# Nanobody recognition of Rickettsiales lumazine synthase

The surface covered by this nanobody is a patch of helices and neighbouring loops on 6,7-dimethyl-8-ribityllumazine synthase from a Rickettsiales bacterium. It offers nonpolar side chains for packing, with glutamates, a lysine and a histidine available for hydrogen bonding. All structures and effects described here are computed, and none rests on a binding measurement.

Target sequence: MIKVKNLKILIIESNYYESITKKLFSGAKNVVKKMKSEYTKITVPGALEIPVVLERYKEKYDGFIILGCVIRGETTHFELVQKITAFEIYKIVHKNKLALGFGLLTVENISQAKERADTKKKNVGGNAAHVCFKMIKQLK

Starting nanobody sequence: QVQLQESGGGLVQAGGSLRLSCAASGSSVSTYYNTWYRQAPGKQREWVATMTPSGTLYYASSVEGRFTLSRDNAKNTVYLQMNSLKPEDTAVYYCNLIRLGKHYWGQGTQVTVSS

Residues are numbered sequentially along each chain, without an antibody numbering scheme. In the starting model, the binder's CDR1 meets target Leu48, CDR2 lies along the helix bearing Leu80, Ile84, Phe87, Glu88 and Lys91, and CDR3 reaches Leu48, Glu49 and His77. Framework residues Tyr37 and Trp47 rest against target His77 and Ile84, respectively. Every mutation is in the binder, and each mutant is compared with the parent sequence, meaning the best design up to that point.

1. The binder is changed by Thr52Asn+Ser54Asp. What follows for predicted binding is impairment. In the parent, Thr52 of CDR2 packs against target Glu88 and Ser54 grazes it, whereas the mutant cannot be placed reliably on the target. An aspartate so near a glutamate may be repelled, although the mutations are not tested separately.

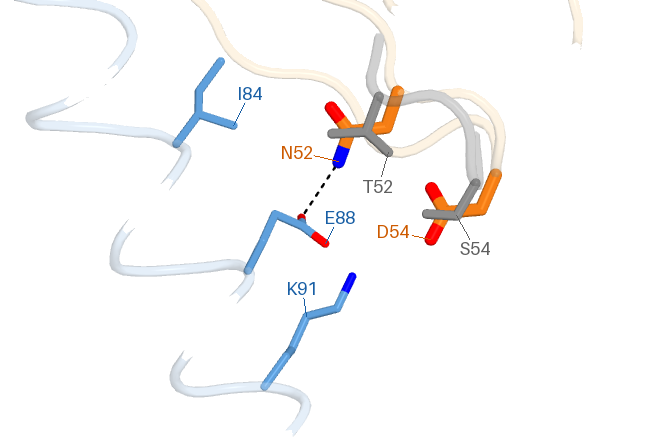
Thr52Asn+Ser54Asp beside target Ile84, Glu88 and Lys91, with old side chains gray, new ones orange and target residues blue. Here and below, any dashes link polar atoms that lie close in one sampled model; only those that persist from model to model count as bonds in the text.

2. His103Thr is likely a wash for predicted binding. His103 in CDR3 packs against target His77 and hydrogen-bonds to it, while the shorter threonine scarcely reaches it. This histidine pairing therefore seems to contribute little. The parent sequence stays.

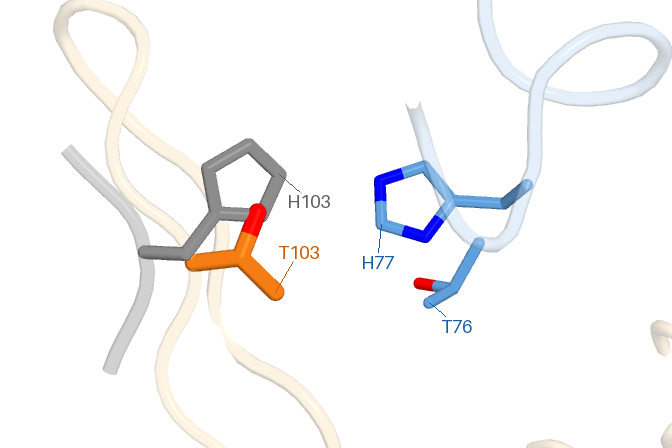
His103Thr with target Thr76 and His77.

3. Ser28Pro+Thr52Asn+Ser54Asp destabilizes the modelled complex. Ser28 in CDR1 has no lasting contact with the target, and proline there does not rescue the CDR2 pair from mutant 1. Again no dependable binding arrangement emerges, which suggests that the difficulty remains near target Glu88.

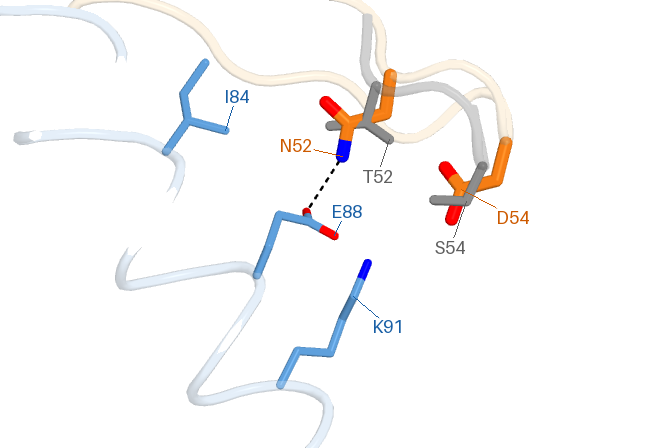
The Thr52Asn+Ser54Asp portion of the mutant, with target Ile84, Glu88 and Lys91.

4. Changing the binder by Gly101Lys impairs predicted binding. Gly101 in CDR3 hydrogen-bonds through its backbone to target Glu49. A lysine might seem a natural partner for that acid, but the mutant finds no well-defined position on the target. Its charge may be poorly accommodated here, though no contacts are available to confirm this.

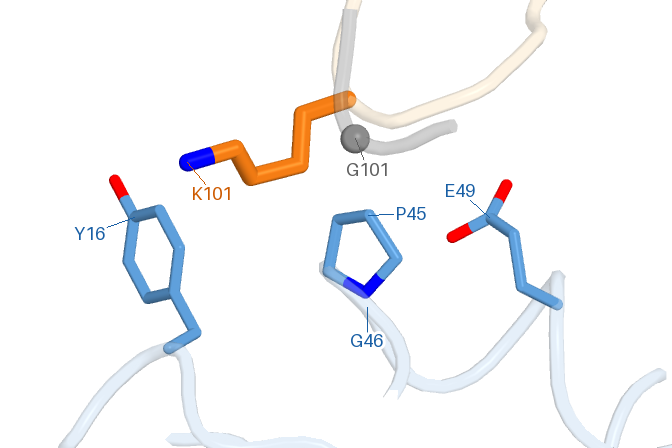
Gly101Lys with target Tyr16, Pro45, Gly46 and Glu49.

5. Thr52Pro is likely an improvement in predicted binding. Proline packs against target Glu88 as threonine did, and nearby binder Ser54 now hydrogen-bonds to that glutamate. Because its ring restricts the backbone, proline may hold CDR2 in a shape that presents the serine hydroxyl to the carboxylate. This mutant becomes the parent sequence.

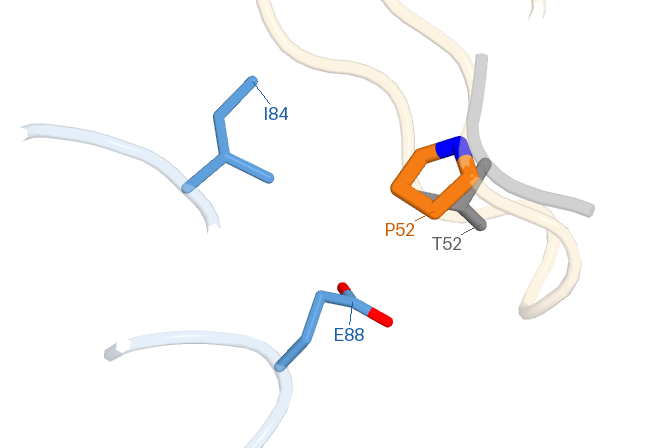
Thr52Pro with target Ile84 and Glu88.

6. The computed outcome of Pro53Gln+Tyr58Leu+Gly101Met is a less stable complex. In CDR2, Gln53 reaches target Val52, where proline had no steady partner. Leu58 keeps the tyrosine's packing on target Ile84 and Phe87 but loses its packing and hydrogen bond with Glu88, and binder Thr56 picks up contacts with Phe87 and Glu88. Met101 lies against target Tyr16, Pro45 and Gly46, whereas glycine in this parent only brushes Pro45 and Glu49. The added contacts apparently fail to offset the loss of Tyr58 or Pro53.

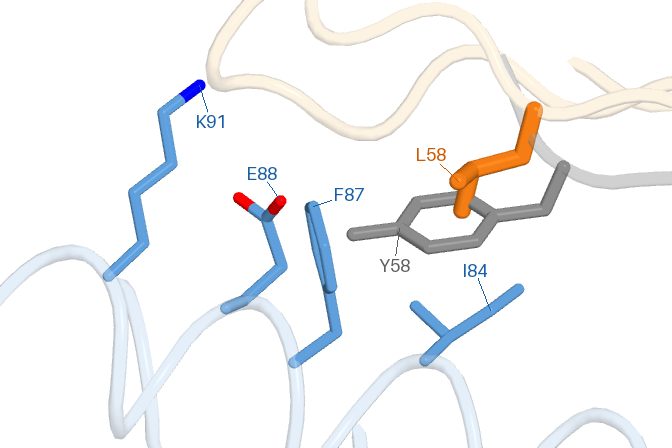
Tyr58Leu with target Ile84, Phe87, Glu88 and Lys91.

7. With Pro52Gly+Pro53Gln+Gly101Met, predicted binding is impaired. Met101 again covers target Tyr16, Pro45 and Gly46, and the backbones of Gln53 and Ser54 hydrogen-bond to Glu88. However, Gly52 hardly touches Glu88, and binder Ile98 leaves target Leu48. Replacing both prolines probably loosens CDR2, at a cost the new bonds may not repay.

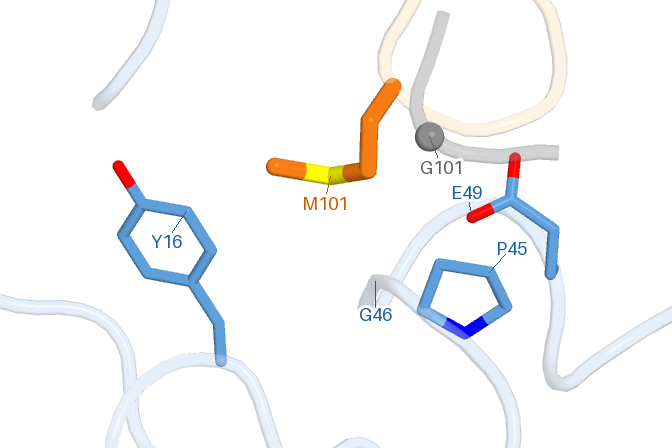
Gly101Met with target Tyr16, Pro45, Gly46 and Glu49.

8. Pro53Gln+Tyr58Leu+Ile98Asn is likely a setback for predicted binding. Gln53 finds no steady partner, and Leu58 gives up target Glu88 while adding Lys83. In CDR3, position 98 trades packing on target Leu48 for a hydrogen bond to Glu49, as binder Leu100 loses its backbone bond to that glutamate. Binder Trp47 and Ser61 also reach target Glu79. The changes are too widespread to blame on one mutation.

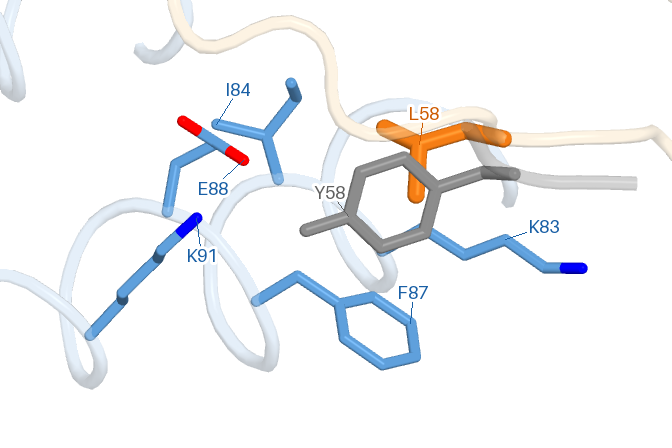
Tyr58Leu with target Lys83, Ile84, Phe87, Glu88 and Lys91.

9. Asn34Pro+Pro52Asn+Leu100Phe strongly destabilizes the modelled complex. Asn52 packs on and hydrogen-bonds to target Glu88, and Phe100 retains the backbone bond to Glu49. Yet binder Tyr33, Ser54 and Thr56 lose their hydrogen bonds to target Leu48, Glu88 and Lys91, respectively. Position 34 has no steady target contact before or after, but proline there may distort the backbone next to Tyr33, and removing Pro52 may relax CDR2.

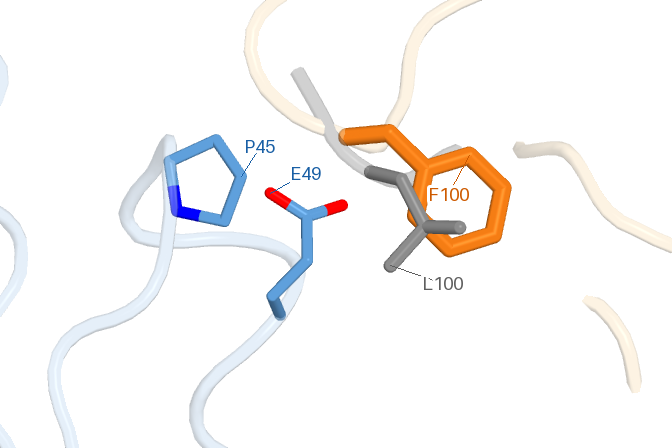
Leu100Phe with target Pro45 and Glu49.

10. The binder is changed by Tyr33Leu, and severe impairment of binding is predicted. Tyr33 in CDR1 packs on target Leu48 and hydrogen-bonds to its backbone. Leucine packs on Leu48, Leu80 and Ile84 but has no hydroxyl to make that bond, and binder Tyr58 also loses its packing on Glu88. Wider nonpolar contact seems a poor substitute for an aromatic ring with a well-placed polar tip.

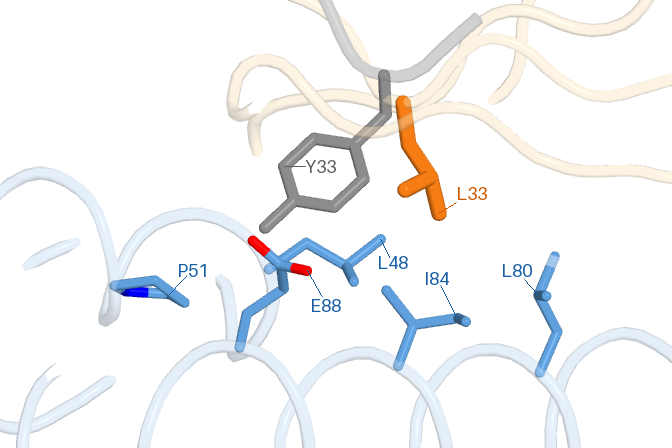
Tyr33Leu with target Leu48, Pro51, Leu80, Ile84 and Glu88.

11. Tyr58Leu alone is likely a major setback for predicted binding. Leucine still packs on target Ile84 and Phe87, but the tyrosine's packing and hydrogen bond with Glu88 disappear. Binder Thr56 gains contact with Phe87 and a bond to Glu88, evidently without making up the difference. In this parent, the tyrosine appears valuable for spanning both nonpolar and acidic parts of the helix.

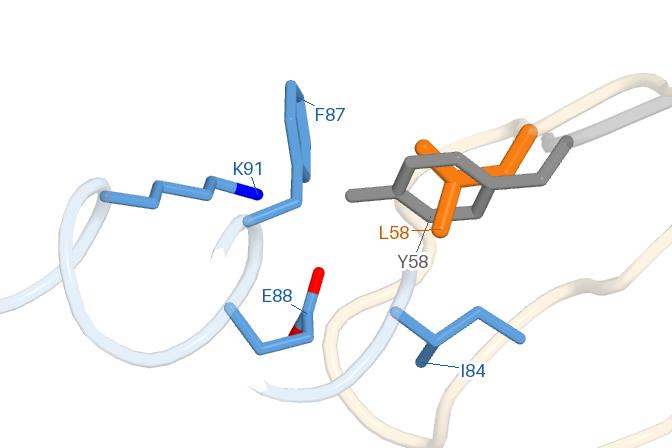
Tyr58Leu with target Ile84, Phe87, Glu88 and Lys91.

12. The predicted outcome of Tyr58Leu+Leu100Asn is a much less stable complex. Leu58 now packs only on target Ile84, while Asn100 preserves the backbone bond to Glu49. Since Tyr58Leu is very costly by itself, the result says little against the asparagine.

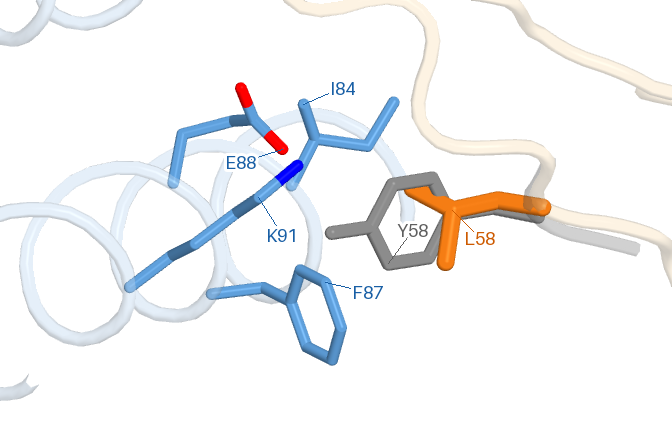
The Tyr58Leu portion of the mutant, with target Ile84, Phe87, Glu88 and Lys91.

13. The binder is changed by Thr35Met+Ile98Phe+His103Leu. What follows for predicted binding is severe impairment. In the parent, Thr35 of CDR1 skims target Leu80, Ile98 packs on Leu48 and His103 bonds to His77. The mutant has no credible docked structure. Crowding by the larger methionine and phenylalanine is plausible, but the individual effects are unresolved.

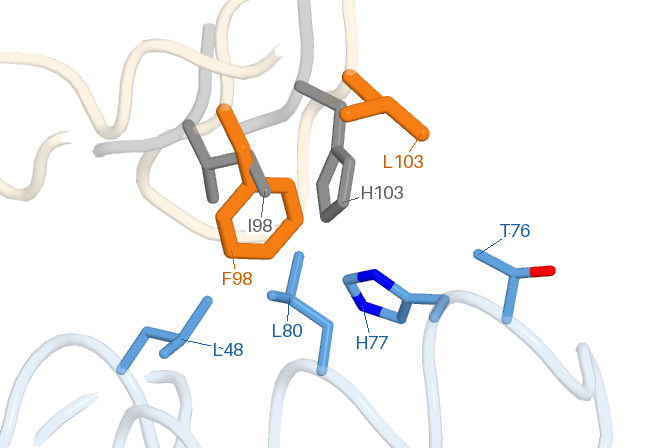
Ile98Phe+His103Leu with target Leu48, Thr76, His77 and Leu80.

14. Thr50Leu is likely a large setback for predicted binding. Both side chains at this CDR2 position pack on target Leu80 and Ile84, and the only contact lost is the packing of binder His103 on His77. The contacts do not explain so large an effect. Shape may matter, since threonine branches at the beta carbon and leucine carries its bulk farther out.

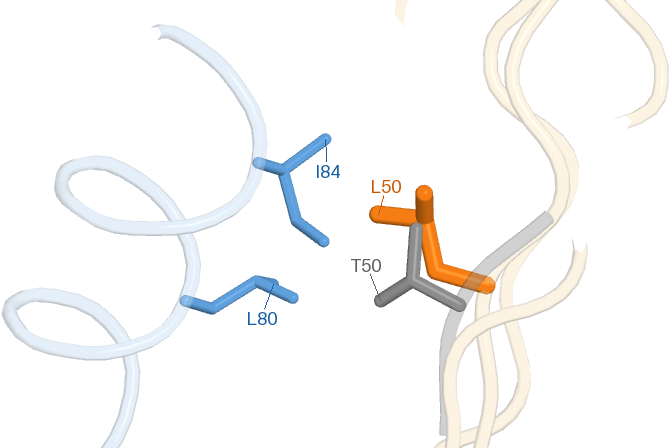
Thr50Leu with target Leu80 and Ile84.

15. Tyr33Gly+Tyr58Leu+His103Met greatly destabilizes the modelled complex. The mutations remove the side chains that hydrogen-bond to target Leu48, Glu88 and His77, and the binder's placement becomes uncertain. This agrees with the cost of replacing either tyrosine alone.

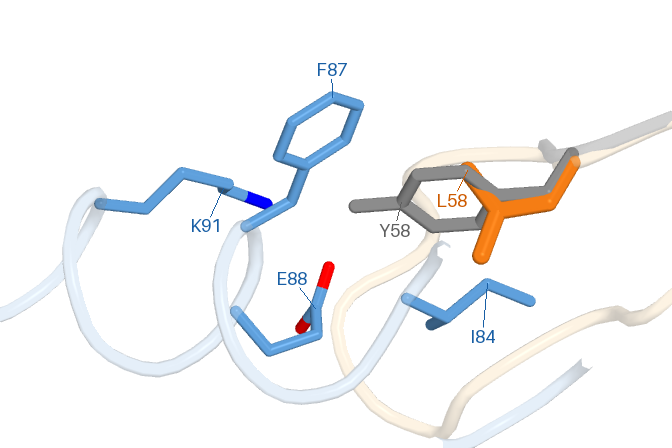
Tyr58Leu with target Ile84, Phe87, Glu88 and Lys91, shown with the mutant laid onto the parent's pose.

16. Changing the binder by Tyr33Phe+Thr50Asn severely impairs predicted binding, and no reliable complex is obtained. Phenylalanine keeps the ring but lacks the hydroxyl that bonds to the backbone of target Leu48. Asparagine puts a polar amide where threonine packed on Leu80 and Ile84. Either mutation could be responsible.

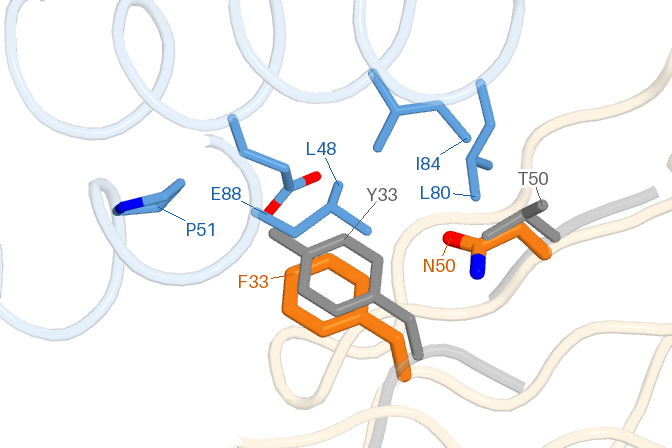
Tyr33Phe+Thr50Asn with target Leu48, Pro51, Leu80, Ile84 and Glu88.

17. Thr50Ile+Tyr58Leu+Gly101Met is likely an improvement in predicted binding. Ile50 packs on target Leu80 and Ile84, keeping threonine's beta branch with a wholly nonpolar side chain. Leu58 packs on Lys83 and Ile84, leaving Phe87 and Glu88 to binder Thr56, and Pro52 gains contact with Ile84. Met101 covers target Tyr16, Pro45 and Gly46. Mutant 6 shares Leu58 and Met101, which suggests a role for Ile50, but it also carries Gln53, so the credit belongs to the combination. All three mutations enter the parent sequence.

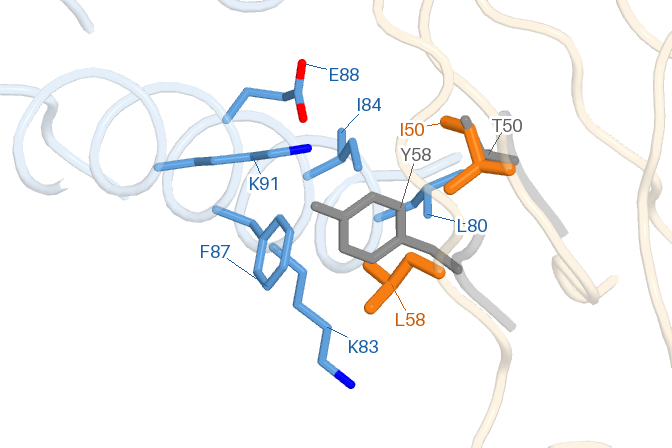
Thr50Ile+Tyr58Leu with target Leu80, Lys83, Ile84, Phe87, Glu88 and Lys91.

18. Ile98Asn+Leu100Asn stabilizes the modelled complex. Asn98 only grazes target Leu48, against which isoleucine packed. Asn100 keeps the leucine's packing on Pro45 and backbone bond to Glu49, but no longer packs on the glutamate. The contacts do not account for the gain, though polar amides may suit a partly exposed loop near an acid. Both mutations are kept.

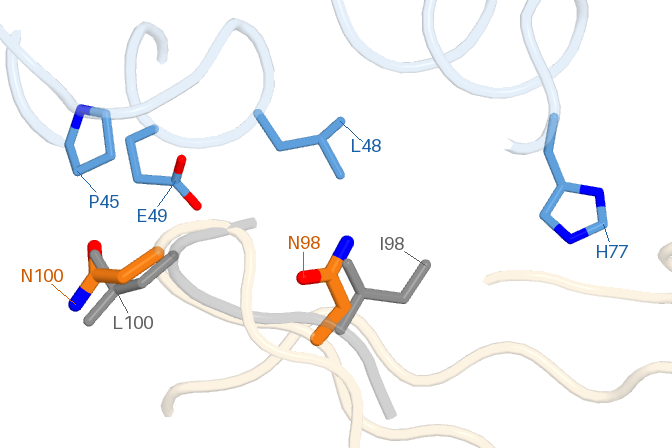
Ile98Asn+Leu100Asn with target Pro45, Leu48, Glu49 and His77.

The best design overall carries Thr50Ile+Thr52Pro+Tyr58Leu+Ile98Asn+Leu100Asn+Gly101Met. It is predicted to bind far better than the starting nanobody, and its interface is modelled with confidence.

Final nanobody sequence: QVQLQESGGGLVQAGGSLRLSCAASGSSVSTYYNTWYRQAPGKQREWVAIMPPSGTLLYASSVEGRFTLSRDNAKNTVYLQMNSLKPEDTAVYYCNLNRNMKHYWGQGTQVTVSS

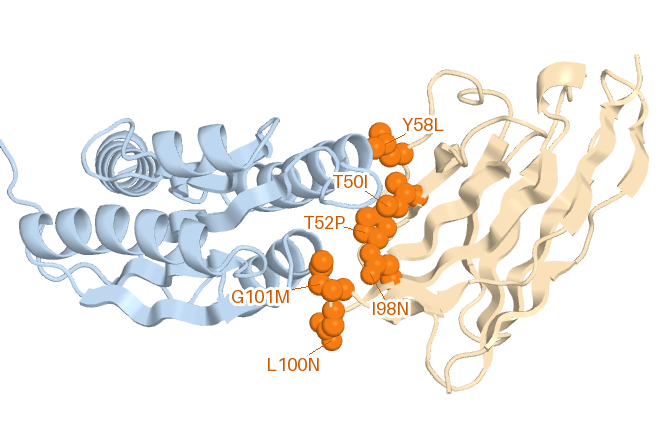
The whole final complex, with the target pale blue, the binder pale orange and side chains that differ from the start as orange spheres.

On this target, the predictions favor nonpolar packing over Leu48, Leu80 and Ile84, bordered by hydrogen bonds. Binder position 33 is best left as tyrosine, which both packs on target Leu48 and bonds to its backbone. Position 50 suits a beta-branched side chain against Leu80 and Ile84, with isoleucine in the best combination. Proline is favored at 52, alongside the small hydroxyl residues Ser54 and Thr56, which bond to target Glu88 and, for Thr56, to Lys91. Position 58 favors tyrosine in the earlier parent, and leucine succeeds only together with Ile50 and Met101.

In CDR3, the favored arrangement has methionine at 101 over target Tyr16, Pro45 and Gly46, asparagines at 98 and 100, and a backbone bond from 100 to Glu49. His103 appears dispensable, while framework Tyr37 engages target His77 and Trp47 packs on Leu80. The predictions argue against replacing Tyr33, against leucine at 50 and against lysine at 101. Less certainly, because these appear only in combinations, they discourage an acid at 54, proline at 34, replacement of Pro53, and added bulk at 35 and 98.